# Shaping a Minibinder for a Diacylglyceryl Transferase

The target was a diacylglyceryl transferase from Hyphomicrobiales, possibly a single domain of the protein.

Target sequence: MENLLFLNKNTHPLDVIEEIIDTQNYTFSRSFQDELDLWISSKRTNFRMNFNWNSKLEGIHIIVFFETKIPEYRQNEVFKLTIKINQLIWLGHFDIWSNDLMPVFRYNLLLSGGLLPTDIQFNSLLKHVTDTCEKFFPSFQYVIWGGNDADEAIKNSIFTTVGES

Starting binder, 79 residues: SVDFDKALKDVFASEQKLFKDDEVAMDIINAAIGNQEKYPDNPKEYFMIFLQFLKEFGPDDPEVQELRKTVKALIKAAS

A model of the two together, with the target as the first chain:
């Protein structure tokens, strides 16, 4: 019967994600069919997570914005920091948002074959992204506002856990 | 003569007093103090870092505004 074919063609992966986050009382906005924003409060900064669906690739690109501007005179040390942190993480990566010089975290979810995310998959992704950002974002603060070099900033970030008092 | 070492210590002390109850701000301030102790040769750079820190974390009150003016004057003097 053709109902299963129409059901699969009508289900948007971001609709599934929206339903999951709505039942968990997150603040979110669905501005476009292929774009969703999710806000997560943290002690150091608020995270804005942007989800963008690409139907040709059947994938979701996730960008986490920290709303922290990098002053020009610190940019080279922040670039060094970004490379060094990425050597320490397994999933996703930190990057610099072009034209605004802001650190971001990027993650991709491939849904090839008409797959939809499950609750467990999405909640695991959300926890991992949040944990990684909370662990390493202080390094960006130390370089930008502490004047630290990248190696010292990473060391301080790993051994300093402001949210775990 | 201008004693930038004393001026920088006075600025750090003011910063610590202003933010004593803000755990995140104090963590960043302590990282800056440690870095300055390791690399003490350019007080202008630390005044610039402190000014940007006040912009990001400072409350909008007269005490912070006056401290910003003092730091801006120190940056000009160190130029």
């Amino acid at each position: 019967m053709e109902n299963l074919l129409f059901l699969n063609k009508n289900t948007h992966p971001l609709d599934v994600i929206e339903e999951i986050i709505d039942t968990q009382n997150y603040t979110f906005s669905r501005s476009f069919q292929d774009e969703l924003d999710l806000w997560i409060s943290s002690k150091r900064t608020n995270f804005r997570m942007n989800f963008n669906w690409n139907s040709k690739l059947e994938g979701i690109h996730i960008i986490v914005f920290f709303e922290t501007k990098i002053p020009e005179y610190r940019q080279n040390e922040v670039f060094k920091l970004t490379i060094k942190i990425n050597q320490l993480i397994w999933l996703g990566h930190f990057d610099i948002w072009s034209n605004d010089l802001m650190p971001v975290f990027r993650y991709n979810l491939l849904l090839s074959g008409g797959l939809l995310p499950t609750d467990i998959q999405f909640n695991s992704l959300l926890k991992h992204v949040t944990d990684t950002c909370e662990k390493f974002f202080p390094s960006f603060q130390y370089v930008i506002w502490g004047g630290n070099d990248a190696d010292e900033a990473i060391k301080n970030s790993i051994f300093t856990t402001v949210g775990e008092s | 003569s201008v004693d930038f070492d004393k001026a920088l210590k006075d600025v750090f002390a003011s910063e610590q007093k202003l933010f004593k109850d803000d755990e995140v701000a104090m963590d960043i301030i302590n990282a800056a103090i440690g870095n300055q102790e390791k690399y003490p040769d350019n007080p202008k750079e630390y005044f610039m870092i402190f000014l940007q820190f006040l912009k990001e974390f400072g409350p909008d009150d007269p005490e912070v505004q006056e401290l910003r003016k003092t730091v801006k004057a120190l940056i000009k003097a160190a130029s």

The site comprised the target's helical residues Q141 to G146, the loop that follows through G147 and N148, and two flanks, K43 with R44 and Y73 with R74. The binder faced it with helices 2 and 3. All complexes were modeled and all binding outcomes predicted from them, not measured. Each design was made from, and compared with, the best so far, called the incumbent.

## The aromatic residues Y73, Y142 and W145 of the target

The first design was D27V/I49E. On helix 2, D27 formed a salt bridge with target R44 and both hydrogen-bonded to and rested against target Y142. On helix 3, I49 lay against target Y73 and W145. The predicted interface was far worse than the incumbent's, and the binder could not be placed reliably. Removing a paired charge and setting a new one among aromatic rings could each have been costly.

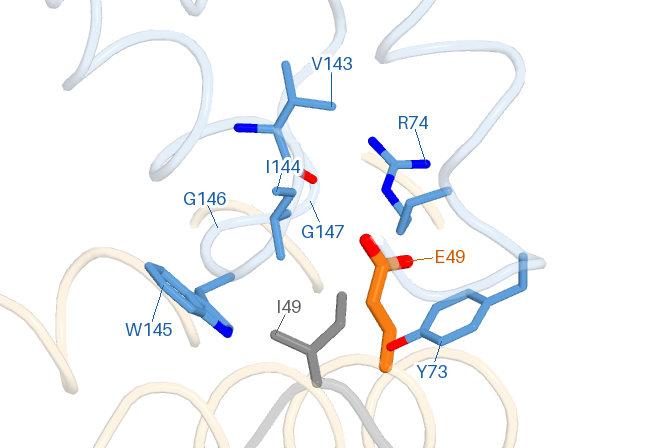
I49E, laid onto the earlier design's pose near target Y73 and W145, with the old side chain gray, the new one orange and target residues blue. These views use one predicted model apiece and draw its polar contacts as dashes; the description keeps to bonds found in a majority of the models.

F57E changed a binder loop residue that touched target W145. The computed call was that binding went down. No dependable pose emerged, but a carboxylate was probably a poor substitute for a phenyl ring against the indole.

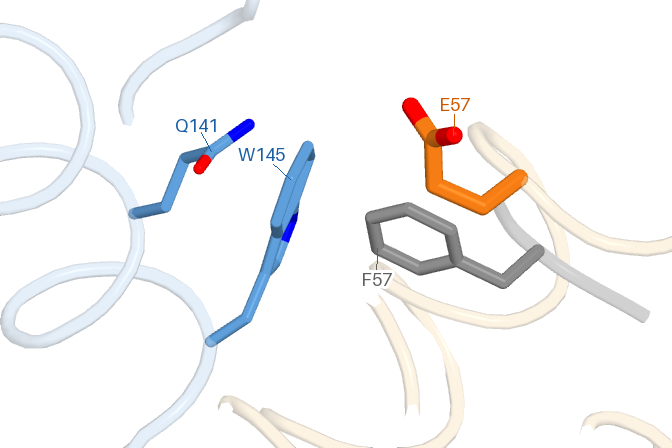
F57E beside target Q141 and W145.

Q52D altered a helix 3 glutamine that also leaned on target W145. It was predicted to render the binder far more potent at binding, and the design became the incumbent. D52 met target Y73 instead, packing against it and forming a hydrogen bond. The shorter side chain probably held an acceptor at a suitable distance from the tyrosine.

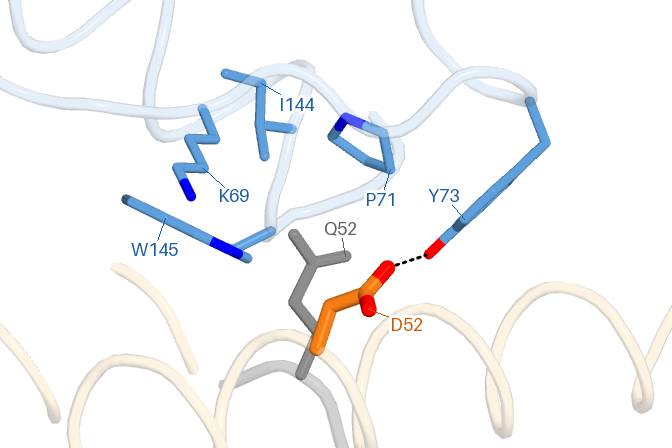
Q52D with target P71, Y73 and W145.

## The target's glycine turn and basic flanks

N35D changed a helix 2 residue that hydrogen-bonded to the backbone of target G147 and touched target N148. With it, the modeled binder gripped the target far worse, and its placement became uncertain. Aspartate has nearly the shape of asparagine but cannot donate a side-chain hydrogen bond, and its charge may have been unwelcome near backbone carbonyls.

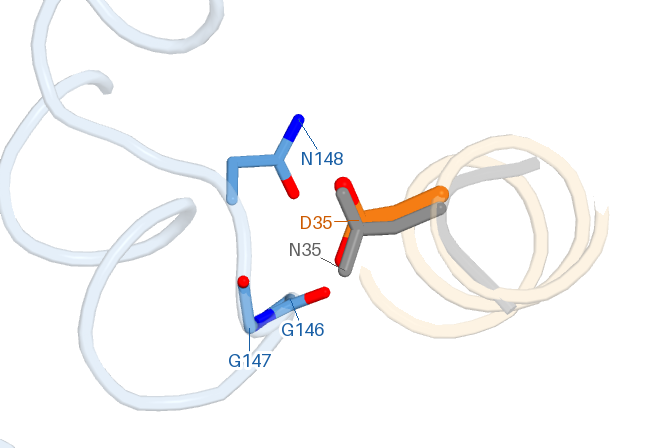
N35D, laid onto the earlier design's pose near target G146, G147 and N148.

E45S replaced a helix 3 glutamate that, in the incumbent, lay against target Y73 and formed a salt bridge with target R74. The change was expected to lower affinity. S45 made no lasting contact with the target, presumably because serine had neither the reach nor the charge.

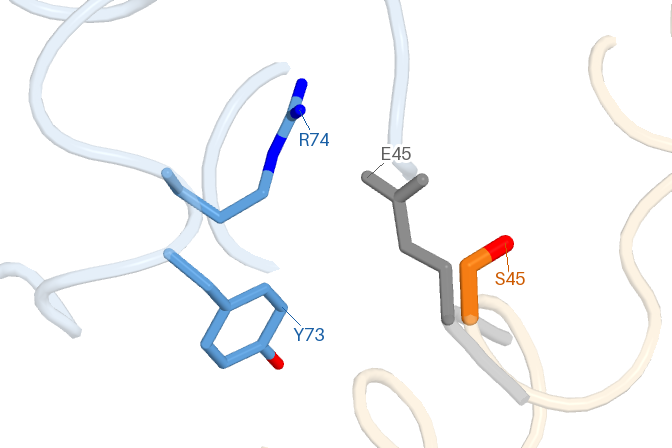
E45S beside target Y73 and R74.

I28Y enlarged a helix 2 residue that sat against target Q141 and W145. The predicted interface was about equal to that of the incumbent, which was retained. Y28 kept both contacts, reached target Y142 and hydrogen-bonded to Q141, while binder D52 gained contact with target P71. However, binder D27 lost its hold on Y142, and binder N35 no longer touched target N148. Gains and losses apparently canceled.

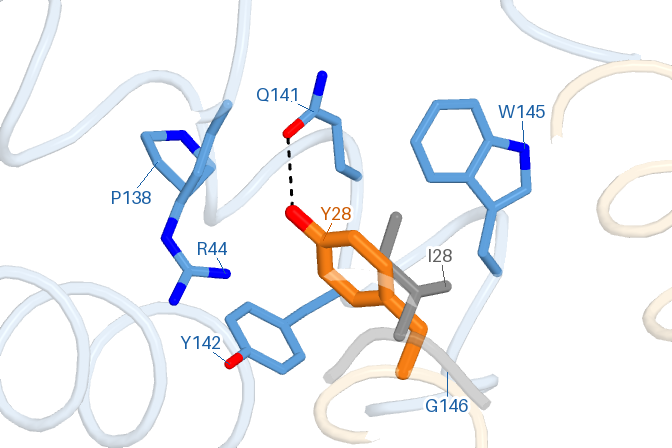
I28Y among target Q141, Y142 and W145.

E23N/F53V changed a helix 2 glutamate paired with target K43 and a helix 3 phenylalanine resting on target W145. The prediction was that binding fell sharply, with no trustworthy pose. The lost charge, the reduced cover over the tryptophan, or both may have been responsible.

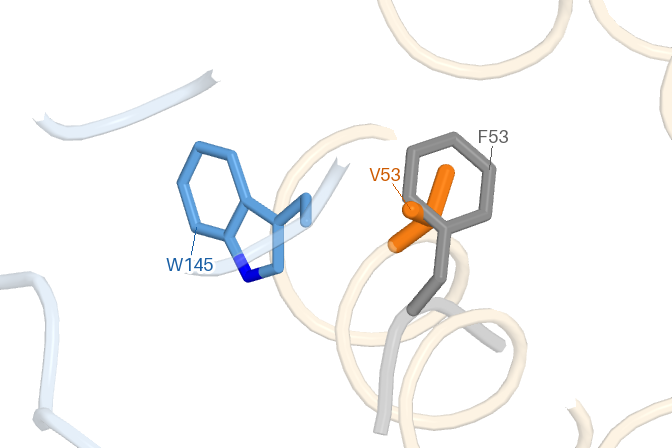
F53V beside target W145.

N35T returned to the asparagine that contacted target G147 and N148. It left the binder neither more nor less potent in predicted binding and was not carried forward. T35 hydrogen-bonded to target N148 and the G146 backbone, and touched G147. Set beside N35D, this suggested that the position suited a neutral hydrogen-bond donor, with some freedom of shape.

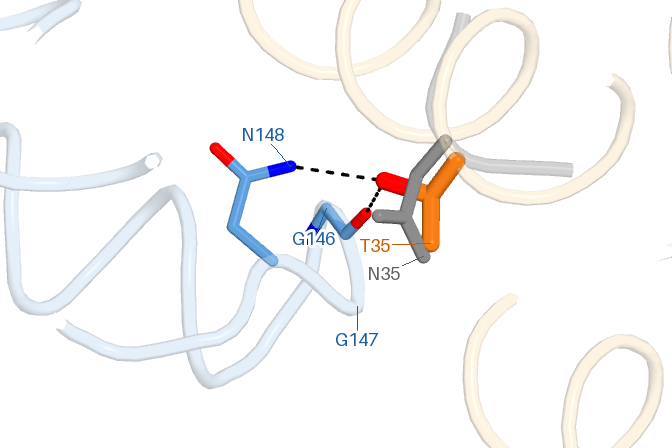
N35T at target G146, G147 and N148.

## The surface around target R44 and Y142

D27E lengthened the aspartate that linked target R44 and Y142. With this change, the binder was predicted to grip the target less well. E27 kept the salt bridge but lost both contacts with Y142. Binder I28 now touched that tyrosine, while binder N35 lost contact with target N148. Charge alone seemed insufficient, and the shorter acid probably fitted its two partners better.

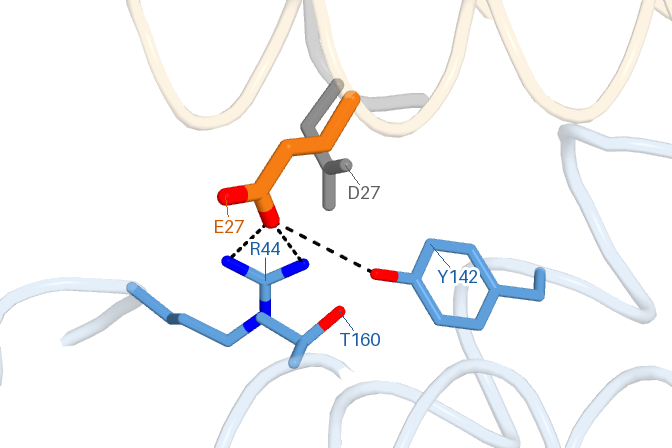
D27E with target R44 and Y142.

V24Y replaced a small helix 2 residue lying against target R44. Affinity was expected to drop. Y24 still touched R44, reached target P138 and Q141, and hydrogen-bonded to the latter, but binder D27 lost its interactions with both R44 and Y142. The large ring probably disturbed a neighbor whose contacts were worth more than its own.

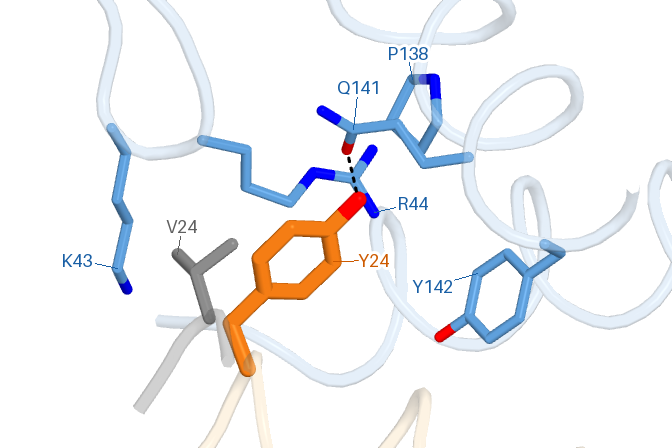
V24Y near target R44, P138 and Q141.

I28T/E45G changed the isoleucine against target Q141 and W145 together with the glutamate against target Y73 and R74. The computed interface was far poorer than the incumbent's, and no reliable pose was found. E45S had already pointed to a cost for losing the glutamate. Reduced nonpolar surface at position 28, or a helix loosened by glycine, may have added to it.

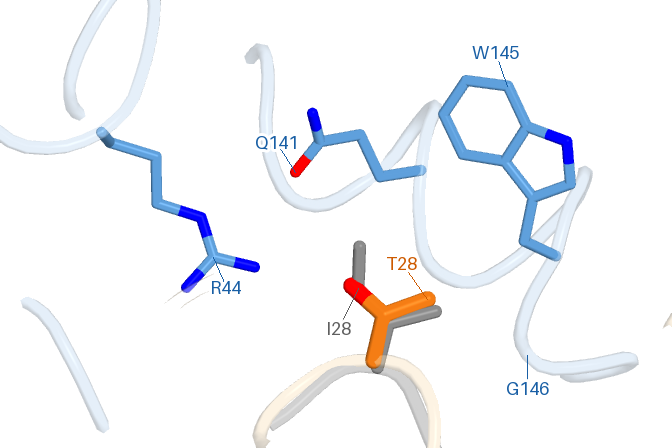
I28T near target Q141 and W145.

A31V added two methyl groups to a helix 2 alanine that touched target Y142. The computed call was that binding went up, and this design became the incumbent. V31 remained against Y142, while binder N35 exchanged its packing with target N148 for a hydrogen bond. Valine likely filled the space beside the ring more completely.

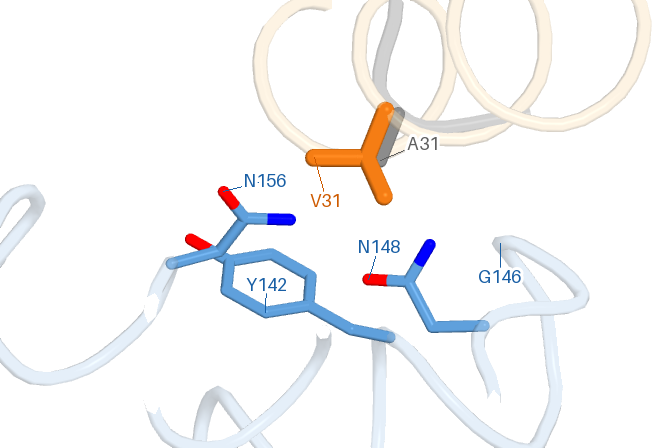
A31V with target Y142, G146 and N148.

## The target's helix end, W145 to G147

P40K/F50R changed a binder loop proline and a helix 3 phenylalanine, neither in consistent contact with the target. The pair rendered the binder more potent in predicted binding, and both were carried forward. K40 made no regular contact either, but R50 hydrogen-bonded to the backbone of target W145. Further bonds to the target backbone appeared, from binder N35 to G146 and from binder K38 and Y39 to G147. Carbonyls at the end of a helix often lack partners, so these donors plausibly helped, although neither change was tested alone.

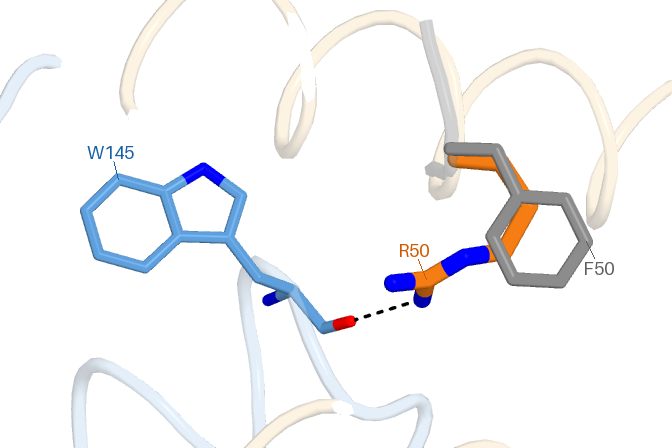
F50R beside target W145.

I49M altered a residue that now touched target Y73, R74 and W145 and hydrogen-bonded to Y73 through its own backbone. The modeled binder gripped about as well as before, and the incumbent stayed. M49 preserved these contacts and extended to target G146 and G147. A flexible nonpolar chain seemed an adequate substitute, though its extra contacts brought no evident benefit.

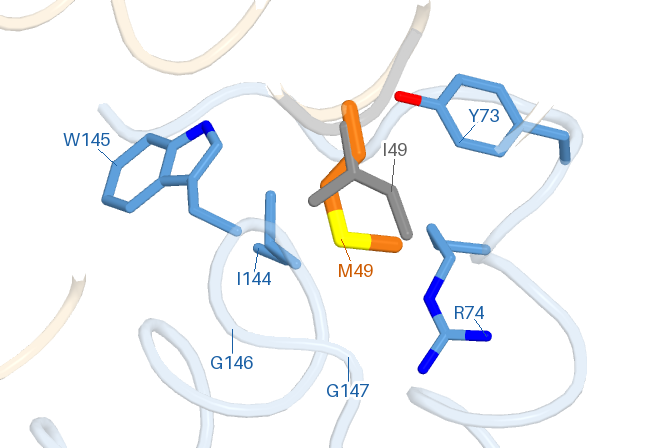
I49M among target Y73, R74, W145, G146 and G147.

Y39Q/I49W changed the same isoleucine along with a helix 2 tyrosine that lay against target G147 and bonded to its backbone. The predicted interface was worse than the incumbent's. Q39 fell out of steady contact, and W49 touched only target Y73 and G147. Binder E45 also lost target Y73 and R74, and binder Y46 lost its bond to the backbone of target G146. The indole may have crowded its neighbors, but its effect could not be separated from the loss of Y39.

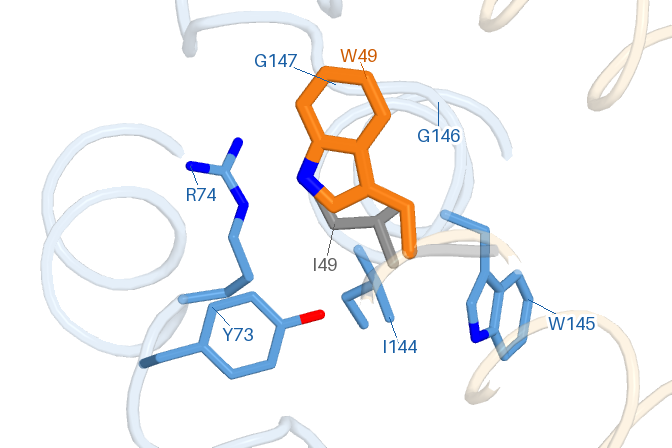
I49W near target Y73, R74, W145 and G147.

D27E/R50P changed the aspartate between target R44 and Y142 and the arginine bonded to target W145. Together they were expected to lower affinity. E27 kept the salt bridge and, this time, the hydrogen bond, but again failed to pack against Y142. P50 had no persistent contact, and binder K38 and Y39 let go of target G147. D27E had been unfavorable alone, and proline may have added to the cost by removing a donor and distorting helix 3.

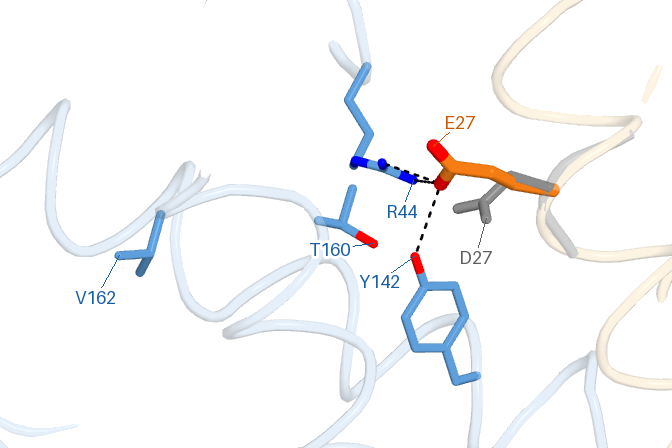
D27E near target R44, Y142 and T160.

Y46Q/F53D changed two helix 3 residues, a tyrosine bonded to the backbone of target G146 and a phenylalanine against target W145. The prediction was that binding went down. Q46 no longer held the target, while D53 still touched W145. The missing hydrogen bond, an acid placed against the indole, or both could account for the result.

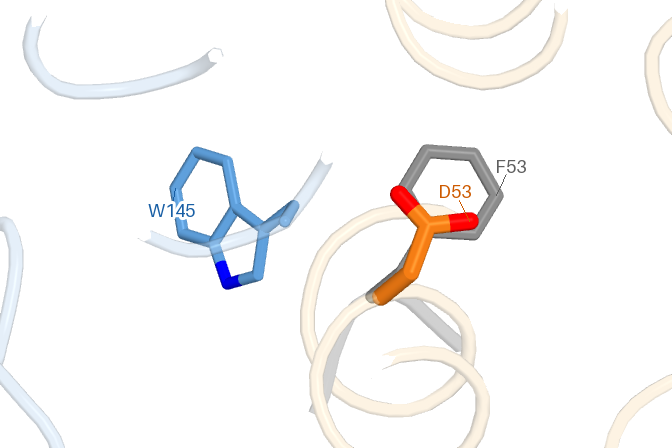
F53D beside target W145.

## The whole interface

The best design was Q52D/A31V/P40K/F50R. It was predicted to bind far better than the starting binder, and its interface was modeled with confidence.

Final sequence: SVDFDKALKDVFASEQKLFKDDEVAMDIINVAIGNQEKYKDNPKEYFMIRLDFLKEFGPDDPEVQELRKTVKALIKAAS

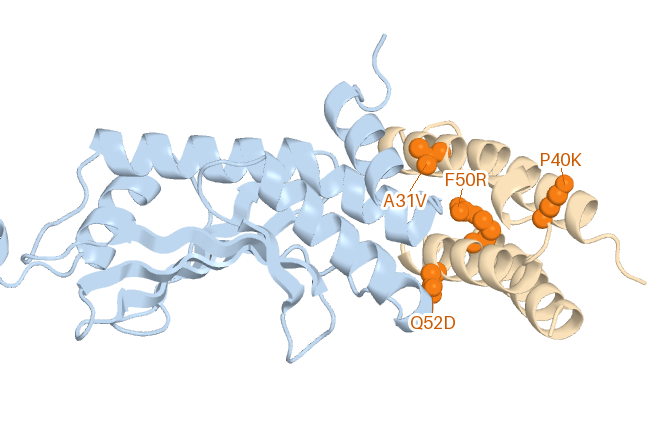
The final complex, with the target pale blue, the binder pale orange and the side chains that differ from the start as orange spheres.

The predictions favored a largely nonpolar cover for target W145, supplied by binder I28, I49, F53 and F57. Tyrosine at 28 and methionine at 49 were tolerated without gain. An acid at 57 was disfavored, as were paired changes that included threonine at 28, glutamate or tryptophan at 49, or valine or aspartate at 53.

On the flanks, they favored acids of the appropriate length: aspartate at binder position 27 for target R44 and Y142, glutamate at 45 for target Y73 and R74, and aspartate at 52 for Y73. Compact valines suited binder positions 24 and 31, whereas tyrosine at 24 cost D27 its contacts.

Along the target backbone from W145 to G147, they favored hydrogen-bond donors. Binder position 35 accepted asparagine or threonine but not aspartate. Binder K38, Y39, Y46 and R50 completed this network, though their individual contributions were not isolated. Overall, the predictions favored keeping negative charge away from this backbone and avoiding added bulk that cost neighboring residues their contacts.